Minibinder design against Dedicator of cytokinesis protein 1-like

A histidine on a short loop marked one edge of the binding site on Dedicator of cytokinesis protein 1-like. Beside it ran a helical surface rich in methionine and bordered by charged residues. All structures and binding outcomes described here were computed, and none were measured.

Target sequence, possibly a single domain: MRRQIGFEIRDMWYNLGPHKIKFIPEMVGPILEMTLVPEIELRKATIPIFFDMMQCEFHFTCSFQRFENEIITKLDHEVEGGRGDEQYKVLFHKILLEHCRKHKYLSKSGENFVSLVVRLLERLLDYRTIMHDENKENRMSCTVNVLNFYKEIEREEMYISQPKRSVSQP

Starting binder sequence: MSEEERREAEELDEEIEEALEEAKKMFNMILKILDRIDSGGDDGDDDDDDELIDPLMKVFPYMMTRIIHLVRRYVRLRQ

Here is the predicted structure of the unmutated complex.
Amino acid sequence: MRRQIGFEIRDMWYNLGPHKIKFIPEMVGPILEMTLVPEIELRKATIPIFFDMMQCEFHFTCSFQRFENEIITKLDHEVEGGRGDEQYKVLFHKILLEHCRKHKYLSKSGENFVSLVVRLLERLLDYRTIMHDENKENRMSCTVNVLNFYKEIEREEMYISQPKRSVSQP
Amino acid sequence: MSEEERREAEELDEEIEEALEEAKKMFNMILKILDRIDSGGDDGDDDDDDELIDPLMKVFPYMMTRIIHLVRRYVRLRQ
């Protein structure tokens, strides 16, 4: 049942055929939300869809920038809302890395993307855990780690759009 | 699992199936419209296809999001 829903969504994506590009980035968010459901068979069925999205955008534009931007934005929101966990991080890393390594033109750029998202997940999951810590220095350190990560990848707007991450947060 | 939780899970399962069937119907409609537009789309029908496609493509992700939220509730009950 759970695995069947994932296969049906995957089939719908593949049945778009030549129209896939018209759904990037608009379907990235919904697919991301499905992959974050804490059910391992559903995650295994749906995470591979991300590689097909990357491959599709790359075919048309020699880049997957729209996909990447949408993943970063939506993943931040979803983790703040309580979704995502260590299993998700491990599966995301393993599954997408395997697909990227098999692809002639996406292996390097795809592996860089997977590394970026795994590093982002690590920081976001730590932030979520530590943000309720009684020690203010721990909370500030975790907040600064997320801030510095977004500065490193040139996405400082992520911090402005999420005011909860101000260092004055209780 | 309590009897109430089992019944709620069964109701969610039915609701998920219904929502998925509705999404598949809209998906197929979107595909037909897109195929007509790409193939030159002058079939003597009205031009509503061109004006309808944008709203439909905007609504479809929200239908999928609704299904996802139902699945999320279902999985939580089964834990």

The 79-residue binder used helix 1 to reach target E8, M12, H19 and K22, and helix 2 to cover the target from F23 to P38. Each design was built on the baseline, the best binder so far, and compared with it.

Design 1 changed K to L at position 24, T to I at 65, R to E at 72 and Y to M at 74. Predicted binding was essentially unchanged, and the baseline stayed. Binder L24 traded a salt bridge with target E8 for packing on M12, and I65 settled against target P30. Binder E72 gave up the arginine's salt bridges with target E33 and E78 and rested on V37, while M74 only grazed target R2. New nonpolar contacts may have offset the lost charge pairs.

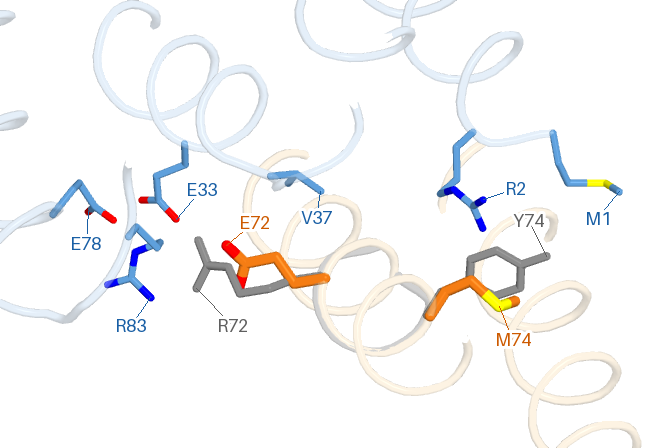
R to E at 72 and Y to M at 74 near target R2, E33, V37 and E78, with old side chains gray, new ones orange and target residues blue. In every panel, a dashed line is a polar contact in that particular model; the text counts only contacts that most of the models share.

Design 2 substituted I to L at position 33, D to Q at 38, T to D at 65 and H to D at 69. Predicted binding was greatly reduced. Neutral Q38 still touched target H19 but lost the hydrogen bond to it and the salt bridge with K22. Binder D69 dropped the hydrogen bond to target E33, and D65 put a negative charge near that glutamate, probably a repulsive one. Binder position 33 stayed off the interface.

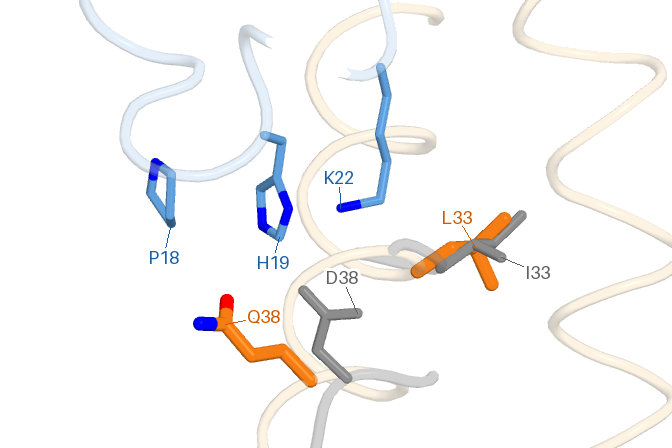
D to Q at 38 and I to L at 33, with target P18, H19 and K22.

Design 3 brought D to M at position 13, D to H at 38, T to V at 65 and I to Y at 68. The set reduced predicted binding. Binder M13 added contact with target I5, and V65 with target P30, but H38 lacked the aspartate's polar bonds to target H19 and K22. The bulkier Y68 shifted from target P30 toward V37. It may have disturbed its binder neighbours, since H69 lost target E33 and R72 lost both E33 and E78.

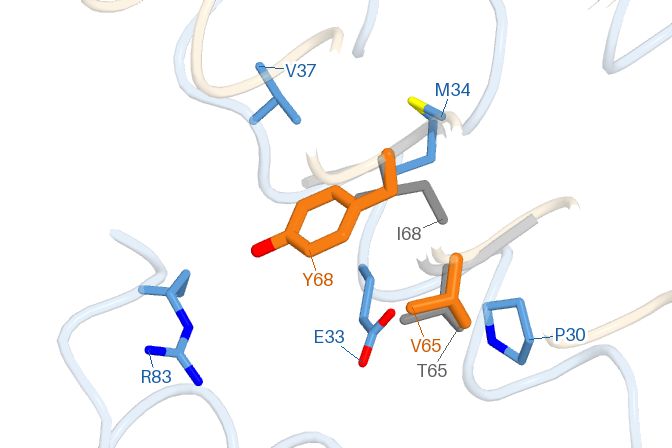
I to Y at 68 and T to V at 65, with target P30, E33, M34 and V37.

Design 4 combined L to V at position 20, L to V at 34, D to S at 35 and R to K at 72. Predicted binding was sharply reduced, and the binder could not be placed reliably. The old leucines had touched target E8, H19 and K22, and binder D35 had hydrogen-bonded to H19. Shortening several contact residues at once may have been too much, though no dependable structure showed this.

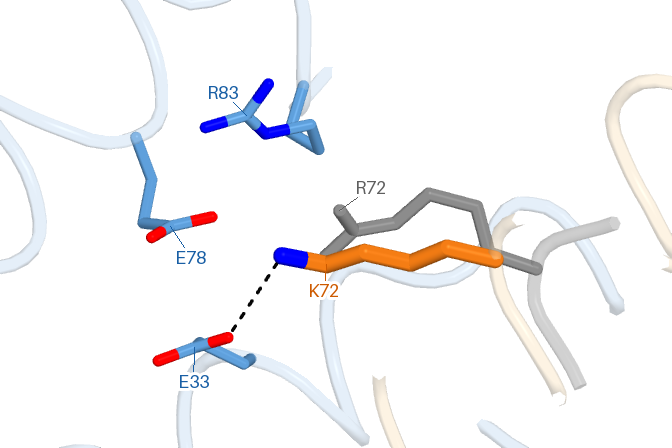
R to K at 72, with target E33, E78 and R83.

Design 5 carried D to P at position 13, L to V at 34 and D to E at 35. A large reduction in predicted binding followed. Binder V34 reached target H19 but no longer K22, the longer E35 lost the hydrogen bond to H19, and binder L31 left target L16. Binder P13 kept contact with target M1, although proline tends to distort a helix.

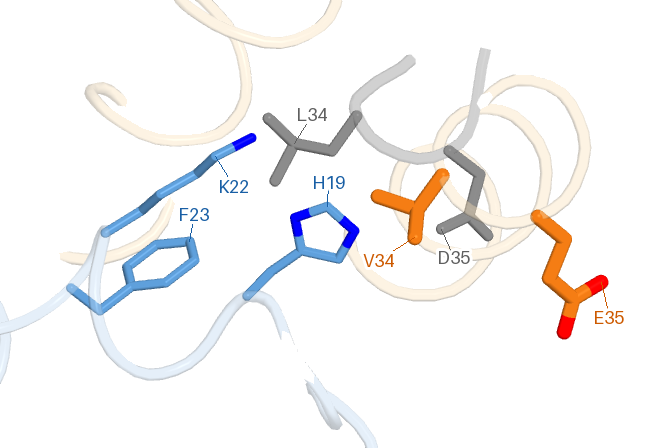
L to V at 34 and D to E at 35, with target H19, K22 and F23.

Design 6 changed D to W at position 13, L to M at 31 and Q to N at 79. Predicted binding stayed about level, so none was adopted. Binder W13 met target M1 as the aspartate had, and the flexible, nonpolar M31 kept target L16 while adding H19. Binder N79 lost only a marginal contact with target P38.

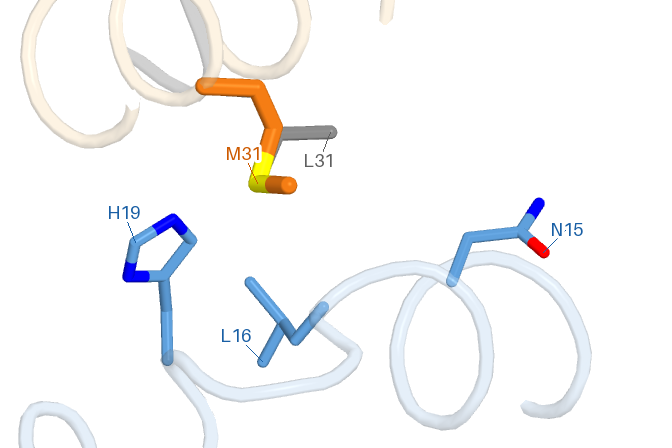
L to M at 31, with target N15, L16 and H19.

Design 7 substituted L to D at position 34, M to I at 57 and F to Y at 60. Predicted binding was much reduced. Binder I57 retained target K22 and F23, and Y60 extended from target M27 to L16 and F23. Binder D34 hydrogen-bonded to target H19, but binder D35 and D38 stopped doing so, and L31 lost target L16. An extra carboxylate in place of leucine may have upset this acidic cluster.

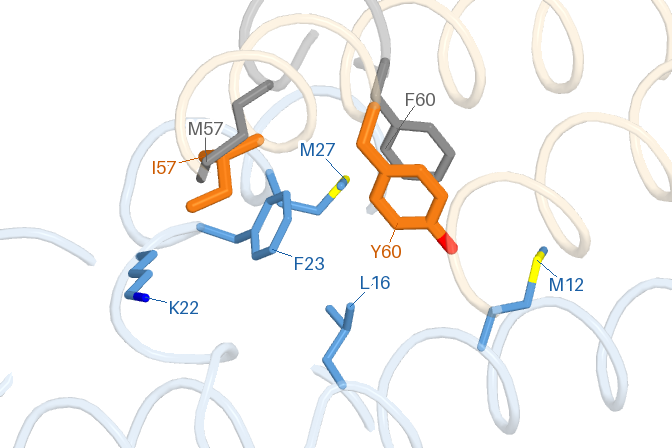
F to Y at 60 and M to I at 57, with target L16, K22, F23 and M27.

Design 8 brought L to M at position 20, F to A at 27, D to E at 45 and H to E at 69. Predicted binding improved, and all four substitutions entered the baseline. Where leucine had touched only target E8, the longer M20 also reached I5, I9 and M12. Binder A27 surrendered most of the phenylalanine's contact with target M12, N15 and L16, yet binder L31, F60 and V71 gained target H19, F23 and M34 respectively. Removing the ring may have let the helices seat differently. Neither new glutamate held a steady contact, so the old hydrogen bond from position 69 to target E33 appeared dispensable.

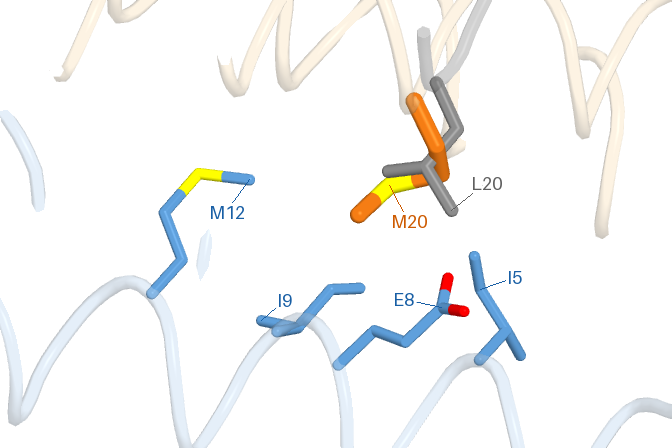
L to M at 20, with target I5, E8, I9 and M12.

Design 9 combined E to Y at position 17, F to Y at 60 and P to W at 61. These improved predicted binding and were carried forward as the new baseline. Binder Y17 brought an unused position into the interface, lying against target R2 and I5 and hydrogen-bonding to the backbone of R3. Binder W61 spanned target M27 and P30, where proline had met only M27, and Y60 kept target F23 and M27 but released M12. The added aromatic surface plausibly outweighed small losses, such as binder M20 leaving target I5.

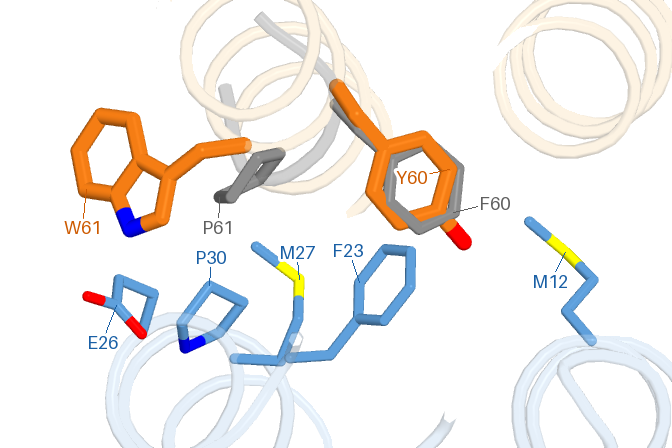
F to Y at 60 and P to W at 61, with target M12, F23, M27 and P30.

Design 10 changed D to P at position 13, E to K at 14 and R to G at 72. Predicted binding was heavily reduced, with no trustworthy arrangement of the complex. In the baseline, binder D13 made a salt bridge and a backbone hydrogen bond with target R2, and binder R72 paired with target E33 and E78. Besides removing those charges, proline and glycine may have weakened both helices.

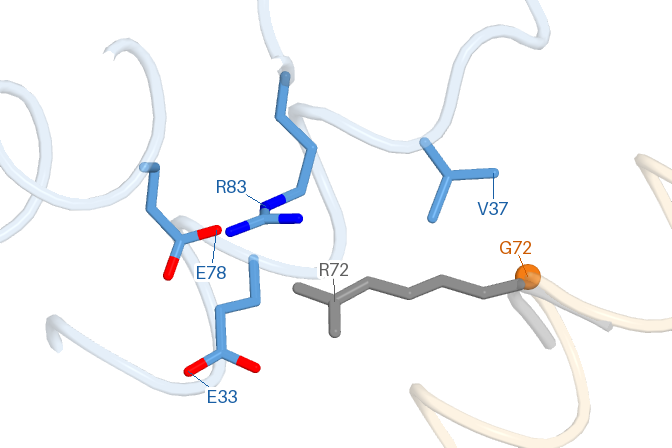
R to G at 72, with target E33, V37, E78 and R83.

Design 11 carried E to D at position 14, L to G at 34 and Y to F at 60. The reduction in predicted binding was large. Binder F60 regained target M12, and D14 lost only a faint contact with target R2. Without a side chain, G34 hardly met target H19 and lost K22. Binder Y17 also came away from target R2, R3 and I5, a change the local contacts did not explain.

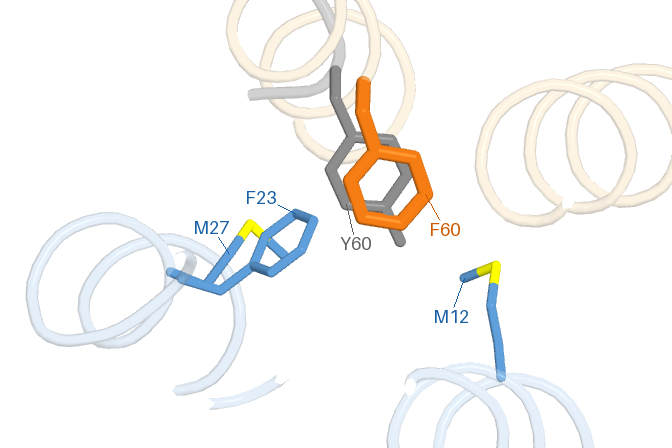
Y to F at 60, with target M12, F23 and M27.

Design 12 substituted M to F at position 20, K to I at 24 and R to L at 72. Predicted binding was severely reduced, and the binder's placement was uncertain. A rigid ring may have fitted target E8 and M12 less well than methionine. The other substitutions removed salt bridges to target E8, E33 and E78, though design 1 had tolerated losing those.

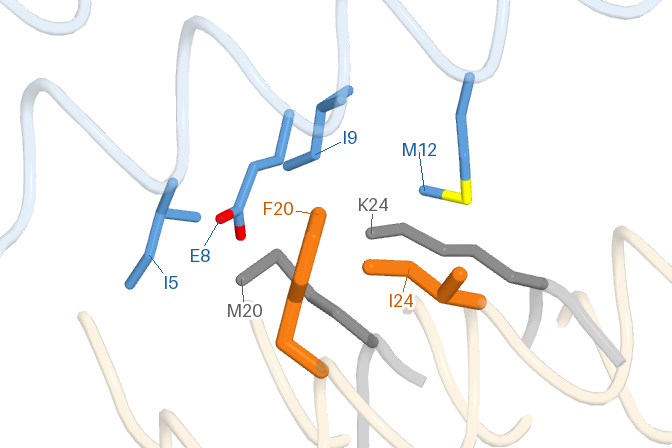
M to F at 20 and K to I at 24, with target I5, E8, I9 and M12.

Design 13 brought A to G at position 27, I to V at 30, M to E at 64 and Q to M at 79. Together they greatly reduced predicted binding and left no reliable model. Binder M64 had nestled against target M12 and M27, where burying a charge would probably be costly. The other three positions had made only glancing contacts.

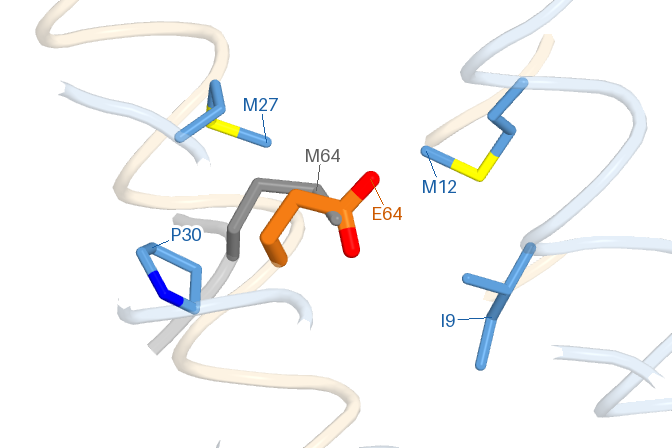
M to E at 64, with target I9, M12, M27 and P30.

Design 14 combined E to Q at position 5, L to D at 34, M to I at 57 and W to K at 61. Predicted binding was strongly reduced. Binder D34 bonded to target H19 and K22, while binder D38 lost its salt bridge to K22. Binder K61 paired with target E26 but left M27 and approached the like-charged K74. Binder I57 added target K22 and E26, and Q5 made no steady contact. The new charge pairs apparently could not replace nonpolar packing.

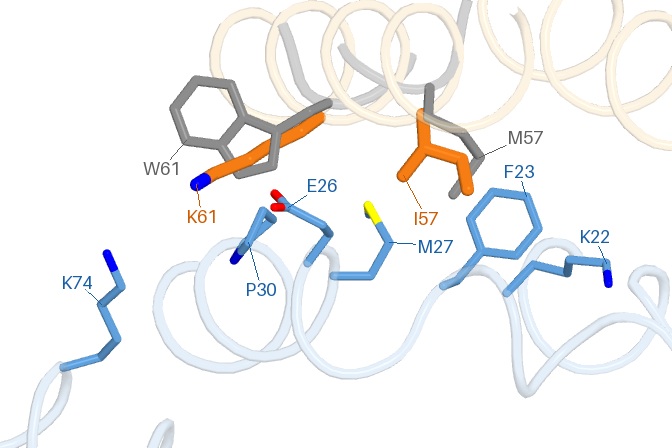
W to K at 61 and M to I at 57, with target K22, F23, E26, M27, P30 and K74.

Design 15 changed D to L at position 13, E to R at 14 and L to D at 34. Predicted binding was markedly reduced. Binder L13 touched target M1 instead of bonding to R2, binder R14 found no partner, and D34 kept target H19 but lost K22. Binder Y17 left target R2, R3 and I5, and binder R78 came near R2. The loss of nearby acids may have made the binder less hospitable to that target arginine.

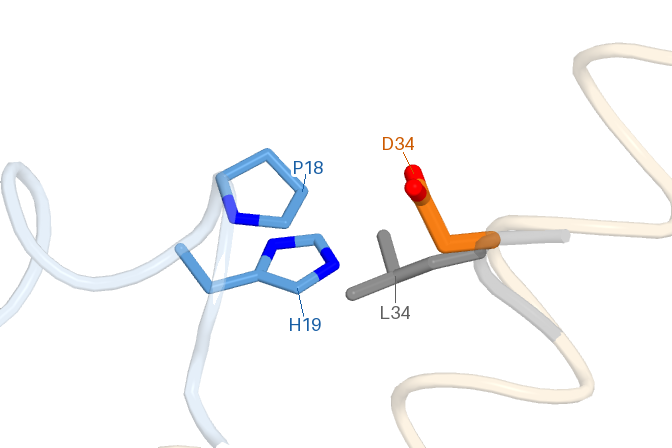
L to D at 34, with target P18 and H19 and the old binder laid onto the new pose.

Design 9, which included the substitutions from design 8, was the best overall and had a confidently predicted interface: MSEEERREAEELDEEIYEAMEEAKKMANMILKILDRIDSGGDDGEDDDDDELIDPLMKVYWYMMTRIIELVRRYVRLRQ

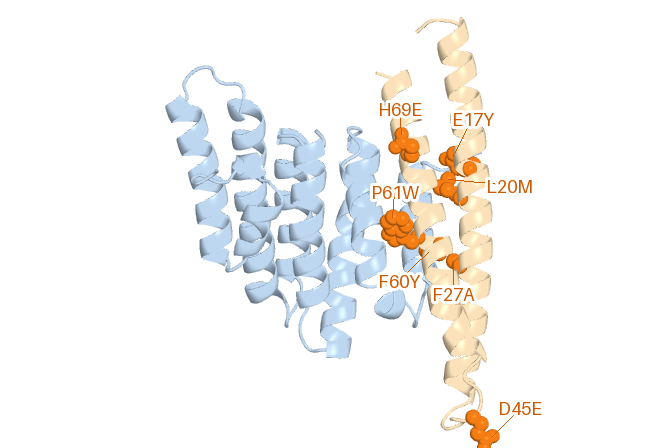
The final complex, with the target pale blue, the binder pale orange and side chains that differ from the start as orange spheres.

The predictions favored broad nonpolar coverage of the target's helices, although no substitution was tested alone. Binder M20 and M64 supplied flexible chains at target M12, aromatic Y60 and W61 covered target F23, M27 and P30, and aliphatic I68, V71 and V75 continued toward target M34 and V37. Alanine sufficed at binder position 27.

At the edges, the predictions favored binder Y17 and an acidic D13 by target R2, and binder L31, L34, D35 and D38 around target H19 and K22. Every design that replaced binder L34 had much lower predicted binding, and those replacing D35 or D38 also lost ground. Salt bridges from binder K24 and R72 were retained but were not always needed. The predictions argued against a small or acidic residue at 34, charges at 61 or 64, a bulky ring at 68, and new proline or glycine in the helices.